# Fitting a minibinder to riboflavin kinase

The binder covers a broad surface of riboflavin kinase from *Anaeramoeba flamelloides*, including strands with available backbone groups, neighbouring loops, and a helix bearing both hydrophobic and charged side chains.

Target sequence: MTYLEKPIFLEGTVVHGYGRGKKINCPTANLNSPSLEEKLKDLENGVYFGWARINNDENIYKMVMSFGYNVYFGNKQFTIEAHLLHNFESDFYDQNLRLLVNGFIRPMLNFDSLEKLLKAIENDKSIAKIELEKEQFLKGQKNEFITKQI

Starting minibinder, 91 residues: QSVLEELKKKFSDEDIRDMLIELLVEVKPALGERVDREELEKMSVEELEKLLDAYMRKAIKSGKKVNFPPSALRPFKDKDGEAFLRMQANQ

Predicted starting complex, target first:
Amino acid sequence: MTYLEKPIFLEGTVVHGYGRGKKINCPTANLNSPSLEEKLKDLENGVYFGWARINNDENIYKMVMSFGYNVYFGNKQFTIEAHLLHNFESDFYDQNLRLLVNGFIRPMLNFDSLEKLLKAIENDKSIAKIELEKEQFLKGQKNEFITKQI
Amino acid sequence: QSVLEELKKKFSDEDIRDMLIELLVEVKPALGERVDREELEKMSVEELEKLLDAYMRKAIKSGKKVNFPPSALRPFKDKDGEAFLRMQANQ
């Protein structure tokens, strides 16, 4: 586990996901940063922790983010997925999403069973909850990128 | 107690099938294999879990690192758990 020397700022618009199957009914953020590739080009594939804000909500949420390149039949794509550690009661949003990425939890790992994968994901969430209570990362809730009104 | 038995306490067989299929859709292409979603949709939860375990072991033997996205594990509703967001760059 490693702390980033500089946090990474990601921003996008949340839309409803779509796909050929009904299984992509989860919020999807379209990233709209023009310097996104430069922010990500040297980023290690793996799991990260940080803060998230939806639109101008009063709350700033803890989050776990996965980042990785995948190769699909000769095409290289990166995938970013954020897991907001809050139980939302309302429907999906067409709203702004901001992520402030603070630290690296672990590299991508292969697992020899579904059970081990699930346990690793729960451990990632536990690490994020603990680390984000430390003073150096609690200040992230006051970072202007996250706190500014939009 | 198997992972499927634990999952069946919280989710329907259809939800569990969908989770397993999305994981297979990630791991098979990462190993250079095509995925046929229609064939996966015909399989039982037990068959899908066995198939997934086989591919997870194959990934270890290959040495290739596979991204197992959290969204595949909680694909349906944010009110049943924490929210999962997939992010995409304009490409």
């Amino acid at each position: 586990m490693t702390y980033l020397e500089k946090p990474i700022f990601l921003e996008g618009t949340v839309v409803h996901g779509y796909g050929r199957g009904k299984k992509i009914n989860c919020p999807t953020a379209n990233l709209n940063s023009p310097s996104l590739e430069e922010k990500l080009k040297d980023l290690e594939n793996g799991v990260y922790f940080g803060w998230a804000r939806i639109n101008n909500d009063e709350n700033i949420y803890k989050m776990v983010m996965s980042f990785g390149y995948n190769v699909y039949f000769g095409n290289k794509q990166f995938t970013i997925e954020a897991h907001l550690l809050h139980n939302f009661e309302s429907d999906f949003y067409d709203q702004n999403l901001r992520l402030l990425v603070n630290g690296f939890i672990r590299p991508m790992l292969n697992f020899d069973s579904l059970e081990k994968l699930l346990k690793a994901i729960e451990n990632d969430k536990s690490i994020a909850k603990i680390e984000l209570e430390k003073e150096q990362f609690l200040k992230g809730q006051k970072n202007e990128f996250i706190t500014k009104q939009i | 107690q198997s992972v499927l038995e634990e999952l069946k306490k919280k989710f329907s067989d259809e939800d569990i099938r969908d989770m397993l299929i999305e994981l297979l859709v990630e791991v098979k292409p990462a190993l250079g294999e095509r995925v046929d979603r229609e064939e996966l949709e015909k399989m039982s939860v037990e068959e899908l879990e066995k198939l997934l375990d086989a591919y997870m072991r194959k990934a270890i033997k290959s040495g290739k690192k596979v991204n197992f996205p959290p969204s595949a594990l909680r694909p349906f509703k944010d009110k049943d758990g924490e929210a999962f967001l997939r992010m995409q760059a304009n490409q």

All structures and outcomes here are computed rather than measured, so real binding may differ. Each mutant is compared with the baseline, the best design so far, and substitutions always refer to the binder.

## 1. E14K

Problem: What does reversing a charge in helix 2 with E14K do?

Solution: Predicted binding is essentially unchanged. Binder E14 forms a salt bridge with target K22, whereas lysine finds no lasting partner. The bridge appears dispensable, and the baseline stays.

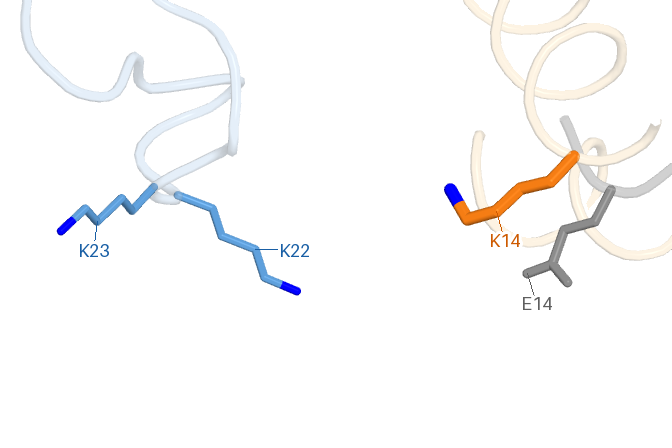
E14K near target K22 and K23, with the old side chain gray, the new one orange and target residues blue. These views use one predicted model apiece and draw its polar contacts as dashes; the text follows the consensus of the predictions, so the two can differ.

## 2. Q88P

Problem: How does Q88P, in the binder's strand, fare?

Solution: The predicted effect is neutral, so glutamine stays. It rests against target T28 and pairs its backbone with target A29 and L31. Proline, which lacks an amide hydrogen, loses these contacts; why that costs so little is unclear.

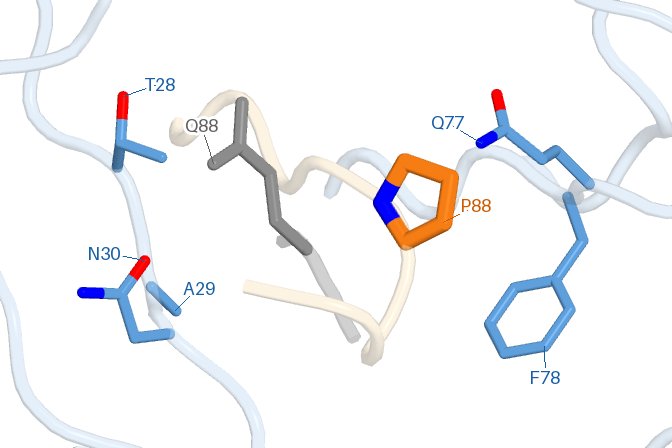
Q88P with target T28, A29 and N30.

## 3. R86F

Problem: What follows when R86F puts an aromatic ring on the strand?

Solution: Predicted affinity is similar, and the baseline stands. The salt bridge to target E81 disappears, but phenylalanine keeps the packing on target T28 and E81 and the backbone bonds to P27 and A29. These may matter more than charge.

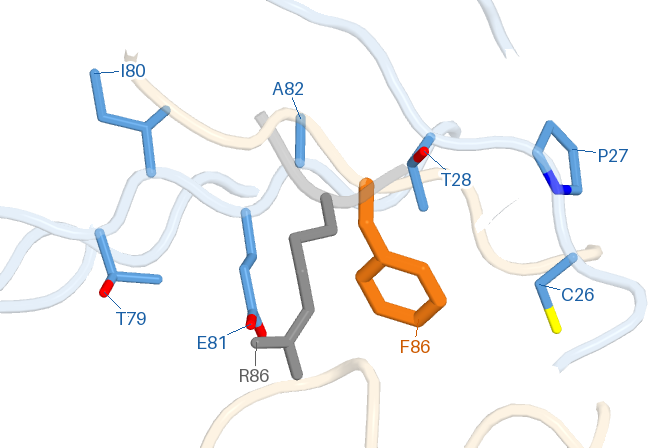
R86F with target C26, T28 and E81.

## 4. R74E, P75A and D78N

Problem: What comes of combining R74E and P75A in helix 5 with D78N in the following loop?

Solution: Predicted binding is improved, and all three carry forward. Binder E74 lies against target I24, where arginine had no stable contact. Binder position 75 only grazes the target and 78 stays free, both before and after. Elsewhere, binder M19 gains packing on target L114. No single substitution can take the credit.

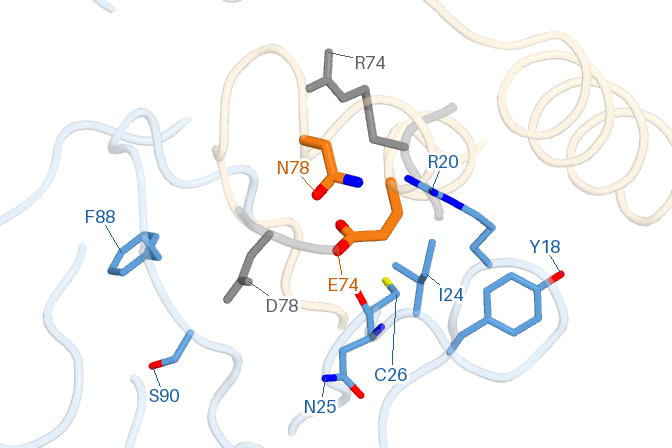
R74E and D78N with target R20, I24, N25 and C26.

## 5. M56Y

Problem: How does helix 4 respond to M56Y?

Solution: Predicted affinity is far lower, so methionine stays. It nestles among target F111, S113, L114 and L117, while the tyrosine mutant cannot be placed reliably. A bulky ring with a polar tip probably fits this largely hydrophobic patch less well than a flexible chain.

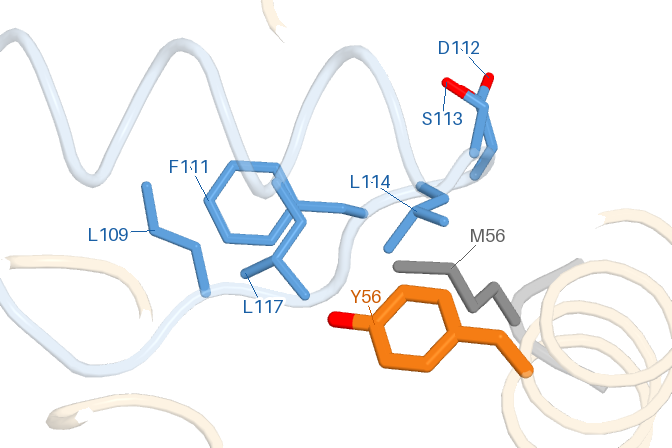
M56Y with target F111, L114 and L117.

## 6. D53E

Problem: Does lengthening an acidic side chain in helix 4 with D53E matter?

Solution: The predicted effect is positive, and D53E joins the baseline. Both residues hydrogen-bond to the backbone of target L114, but glutamate also packs against target S113, perhaps seating the binder better at the start of that helix. Binder F68 also regains contact with target F111.

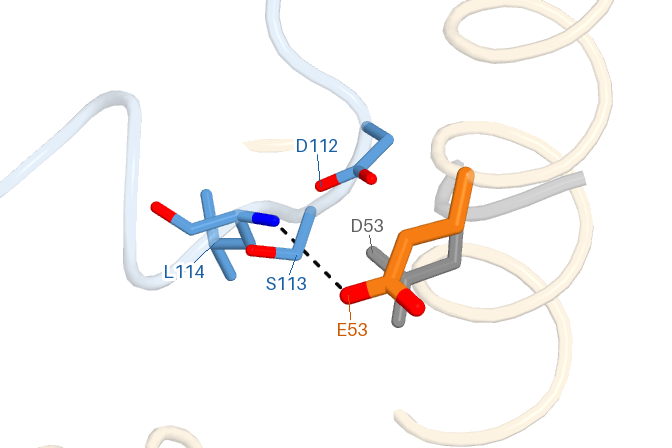
D53E with target D112, S113 and L114.

## 7. M56R

Problem: What happens with M56R, a long, charged side chain in helix 4?

Solution: It is expected to reduce affinity sharply and is discarded. Methionine's packing on target F111 through L114 and on L117 gives way to an uncertain binding arrangement. Arginine is flexible too, so the likely difficulty is burying its large charged end.

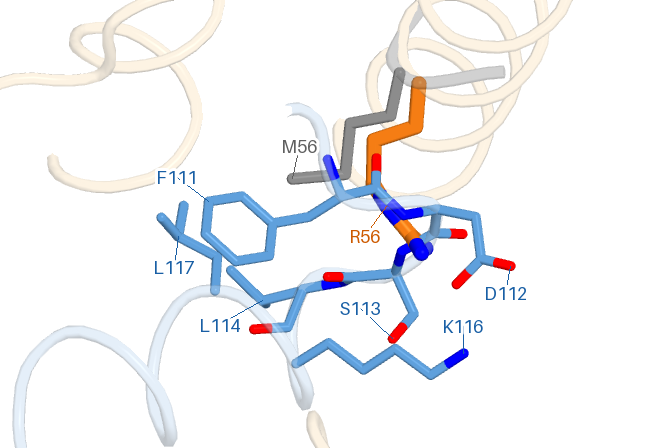
M56R overlaid on the baseline pose, with target F111, L114 and L117.

## 8. P70R

Problem: What is the effect of P70R in helix 5?

Solution: This mutant is superior by the score and becomes the baseline. Proline rests on target S66; arginine packs against target I121, forms a salt bridge with D124 and makes a backbone hydrogen bond to E81. These gains apparently outweigh the nearby positive charge of target R106.

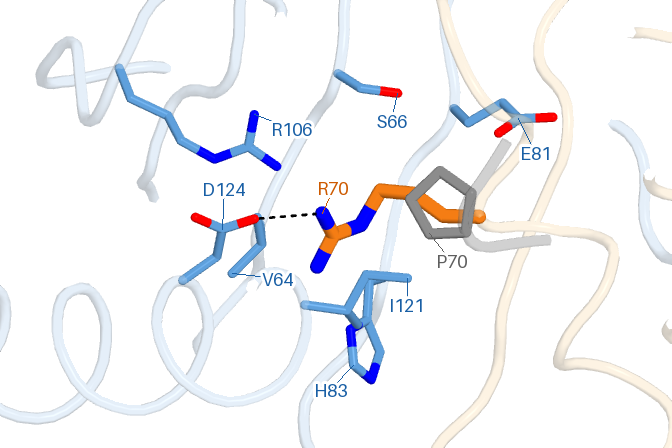
P70R with target E81, R106, I121 and D124.

## 9. E53N

Problem: What if E53N removes a charge from helix 4?

Solution: Predicted binding is about the same, and glutamate stays. Asparagine keeps both the hydrogen bond to target L114 and the packing on S113, which aspartate lacked. The contacts therefore seem to count for more than negative charge.

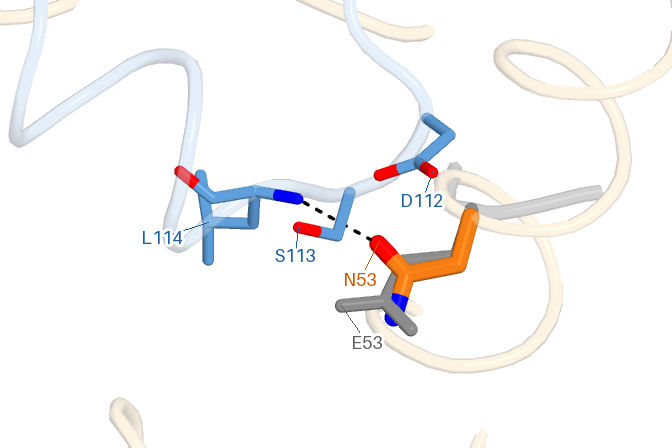
E53N with target D112, S113 and L114.

## 10. G32Y, F68Q and R70H

Problem: How do the loop substitutions G32Y and F68Q fare alongside R70H?

Solution: The predicted effect is strongly negative, and none is kept. The binder shifts, and its Q68 only brushes target F111 and L117, where phenylalanine packed. Histidine retains contact with target I121 but loses the D124 salt bridge, while tyrosine finds no steady partner. Either loss could contribute, but their shares cannot be separated.

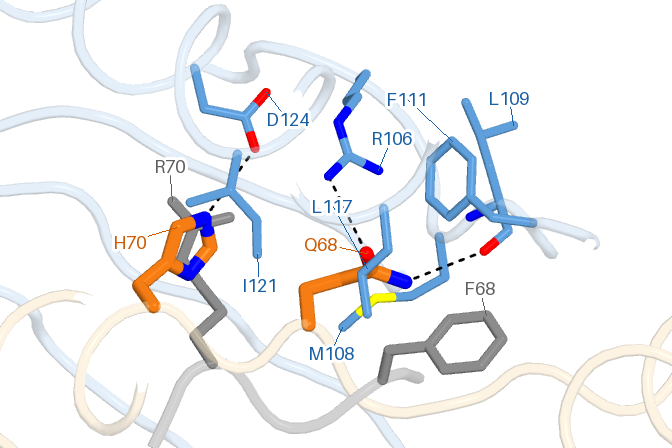
R70H and F68Q with target F111, L117, I121 and D124.

## 11. E22D, E26P and K65Q

Problem: What results from E22D and E26P in helix 2, plus K65Q in a loop?

Solution: Predicted affinity hardly moves, leaving the baseline in place. Binder D22 gains a hydrogen bond to target G19, and binder Q65 bonds to target L109 and N110. Proline trades a hydrogen bond with target Y72 for packing. Losses elsewhere, including binder A59's bond to target N110, may offset the gains.

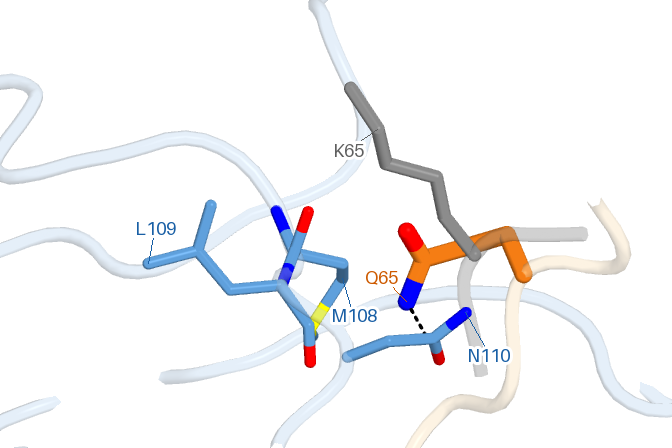
K65Q with target M108, L109 and N110.

## 12. E53N, G81R and Q88V

Problem: What happens when E53N accompanies G81R, just before the strand, and Q88V within it?

Solution: Predicted binding is greatly reduced, and the baseline holds. The binder repositions, its R81 makes no lasting contact, and valine loses glutamine's contacts with target T28 through L31. E53N keeps its contacts and was neutral alone, which points toward the other substitutions or the combination.

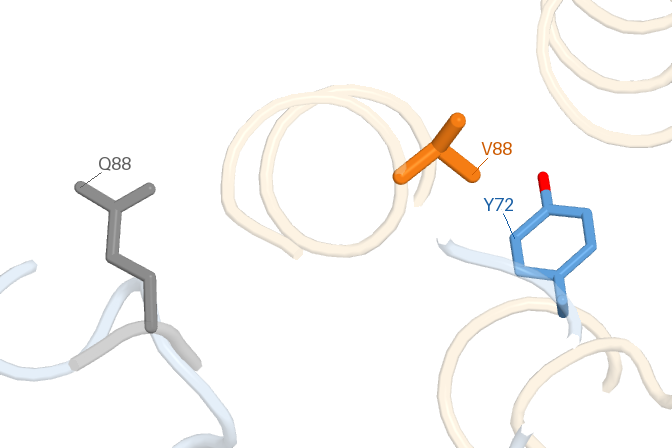
Q88V with target Y72, the baseline binder overlaid on the mutant's pose.

## 13. V3I, G81R and Q88V

Problem: And if G81R and Q88V come with V3I in helix 1?

Solution: The mutant is inferior by the score and is set aside. Isoleucine touches target L114 and E115 just as valine does, but the binder again shifts and its position 88 disengages. The shared pair is the likely cause. Since Q88P lost contacts without penalty on an earlier baseline, Q88V alone cannot be blamed.

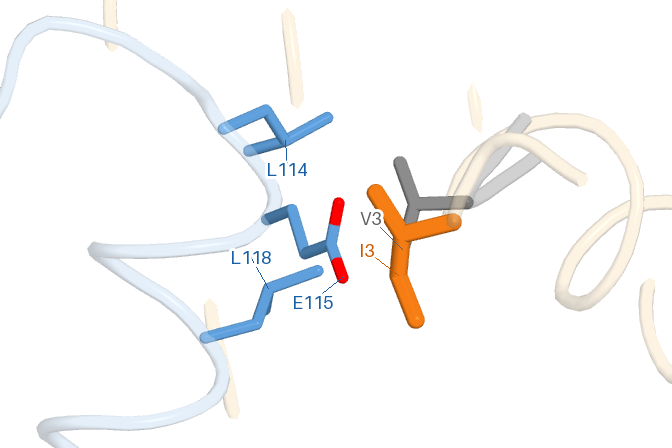
V3I with target L114, E115 and L118.

## 14. E26P

Problem: What does E26P do by itself in helix 2?

Solution: The predicted effect is negligible, and glutamate remains. Its hydrogen bond to target Y72 becomes a glancing contact with proline. Binder D18 gains a salt bridge to target R20, possibly compensating.

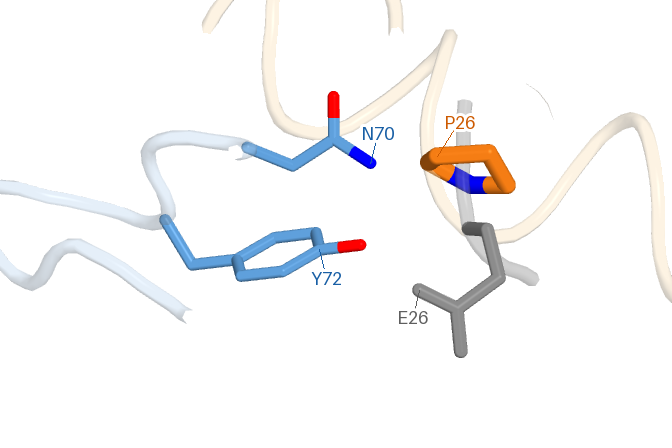
E26P with target N70 and Y72.

## 15. A89N

Problem: How does a polar side chain at the strand's end, A89N, compare?

Solution: Predicted binding is effectively unchanged, so alanine stays. It only skims target L31, L36 and F78, and asparagine skims just L36, suggesting that this position contributes little.

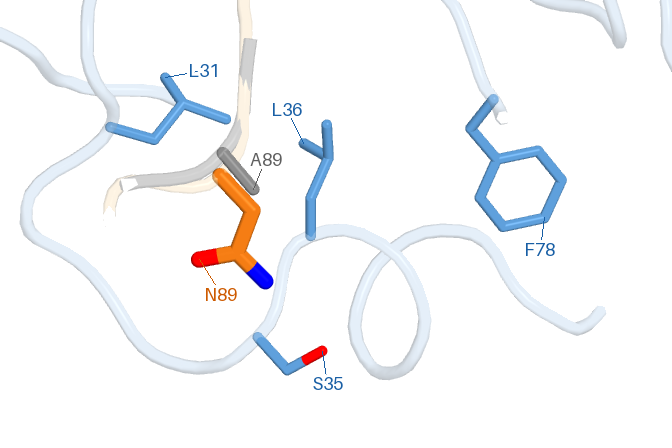
A89N with target L31, L36 and F78.

## 16. K64E, F68I and E74K

Problem: What do the loop substitutions K64E and F68I do together with E74K in helix 5?

Solution: They are expected to reduce affinity substantially and are not kept. Binder position 64 retains its backbone bond to target N110. Isoleucine still reaches target L117 but loses F111, and lysine gives up glutamate's packing on target C26 and P27. Both losses are plausible causes, though neither is isolated.

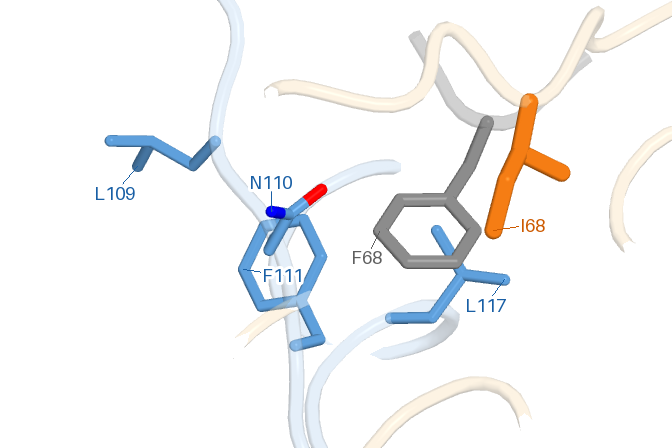
F68I with target F111 and L117.

## The resulting design

The best design is mutant 8, carrying D53E, P70R, R74E, P75A and D78N. Its predicted binding is far better than that of the starting design, and its interface is modelled with confidence.

Final sequence: QSVLEELKKKFSDEDIRDMLIELLVEVKPALGERVDREELEKMSVEELEKLLEAYMRKAIKSGKKVNFPRSALEAFKNKDGEAFLRMQANQ

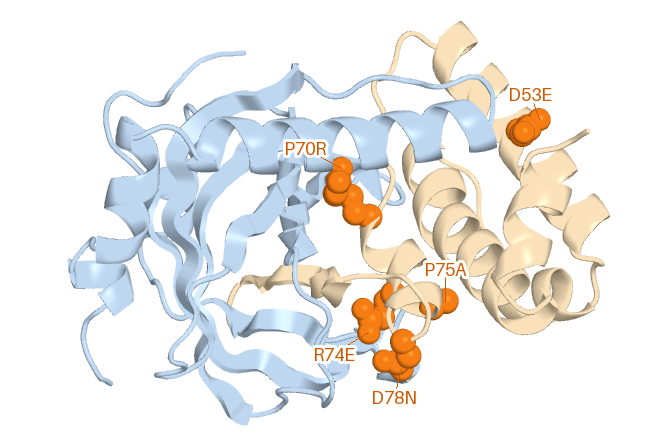
The final complex, with the target pale blue, the binder pale orange and side chains that differ from the start as orange spheres.

## What this target wants

The predictions favor a flexible hydrophobic side chain at binder position 56, with methionine against target F111, L114 and L117; tyrosine and arginine are the clearest things to avoid. At binder position 53, they favor glutamate or asparagine, touching target S113 and bonding to the L114 backbone. At binder position 70, they favor arginine, long enough to pack on target I121 and pair with D124.

Evidence from combined substitutions also supports, less firmly, keeping the binder's aromatic F68 and its E74, and avoiding G81R together with Q88V.

The binder's strand pairs with the target backbone and buries hydrophobic side chains, binder L85 and M87, although neither is tested here. Binder positions 14, 26, 86 and 89 tolerate the single substitutions tried, without predicted gain.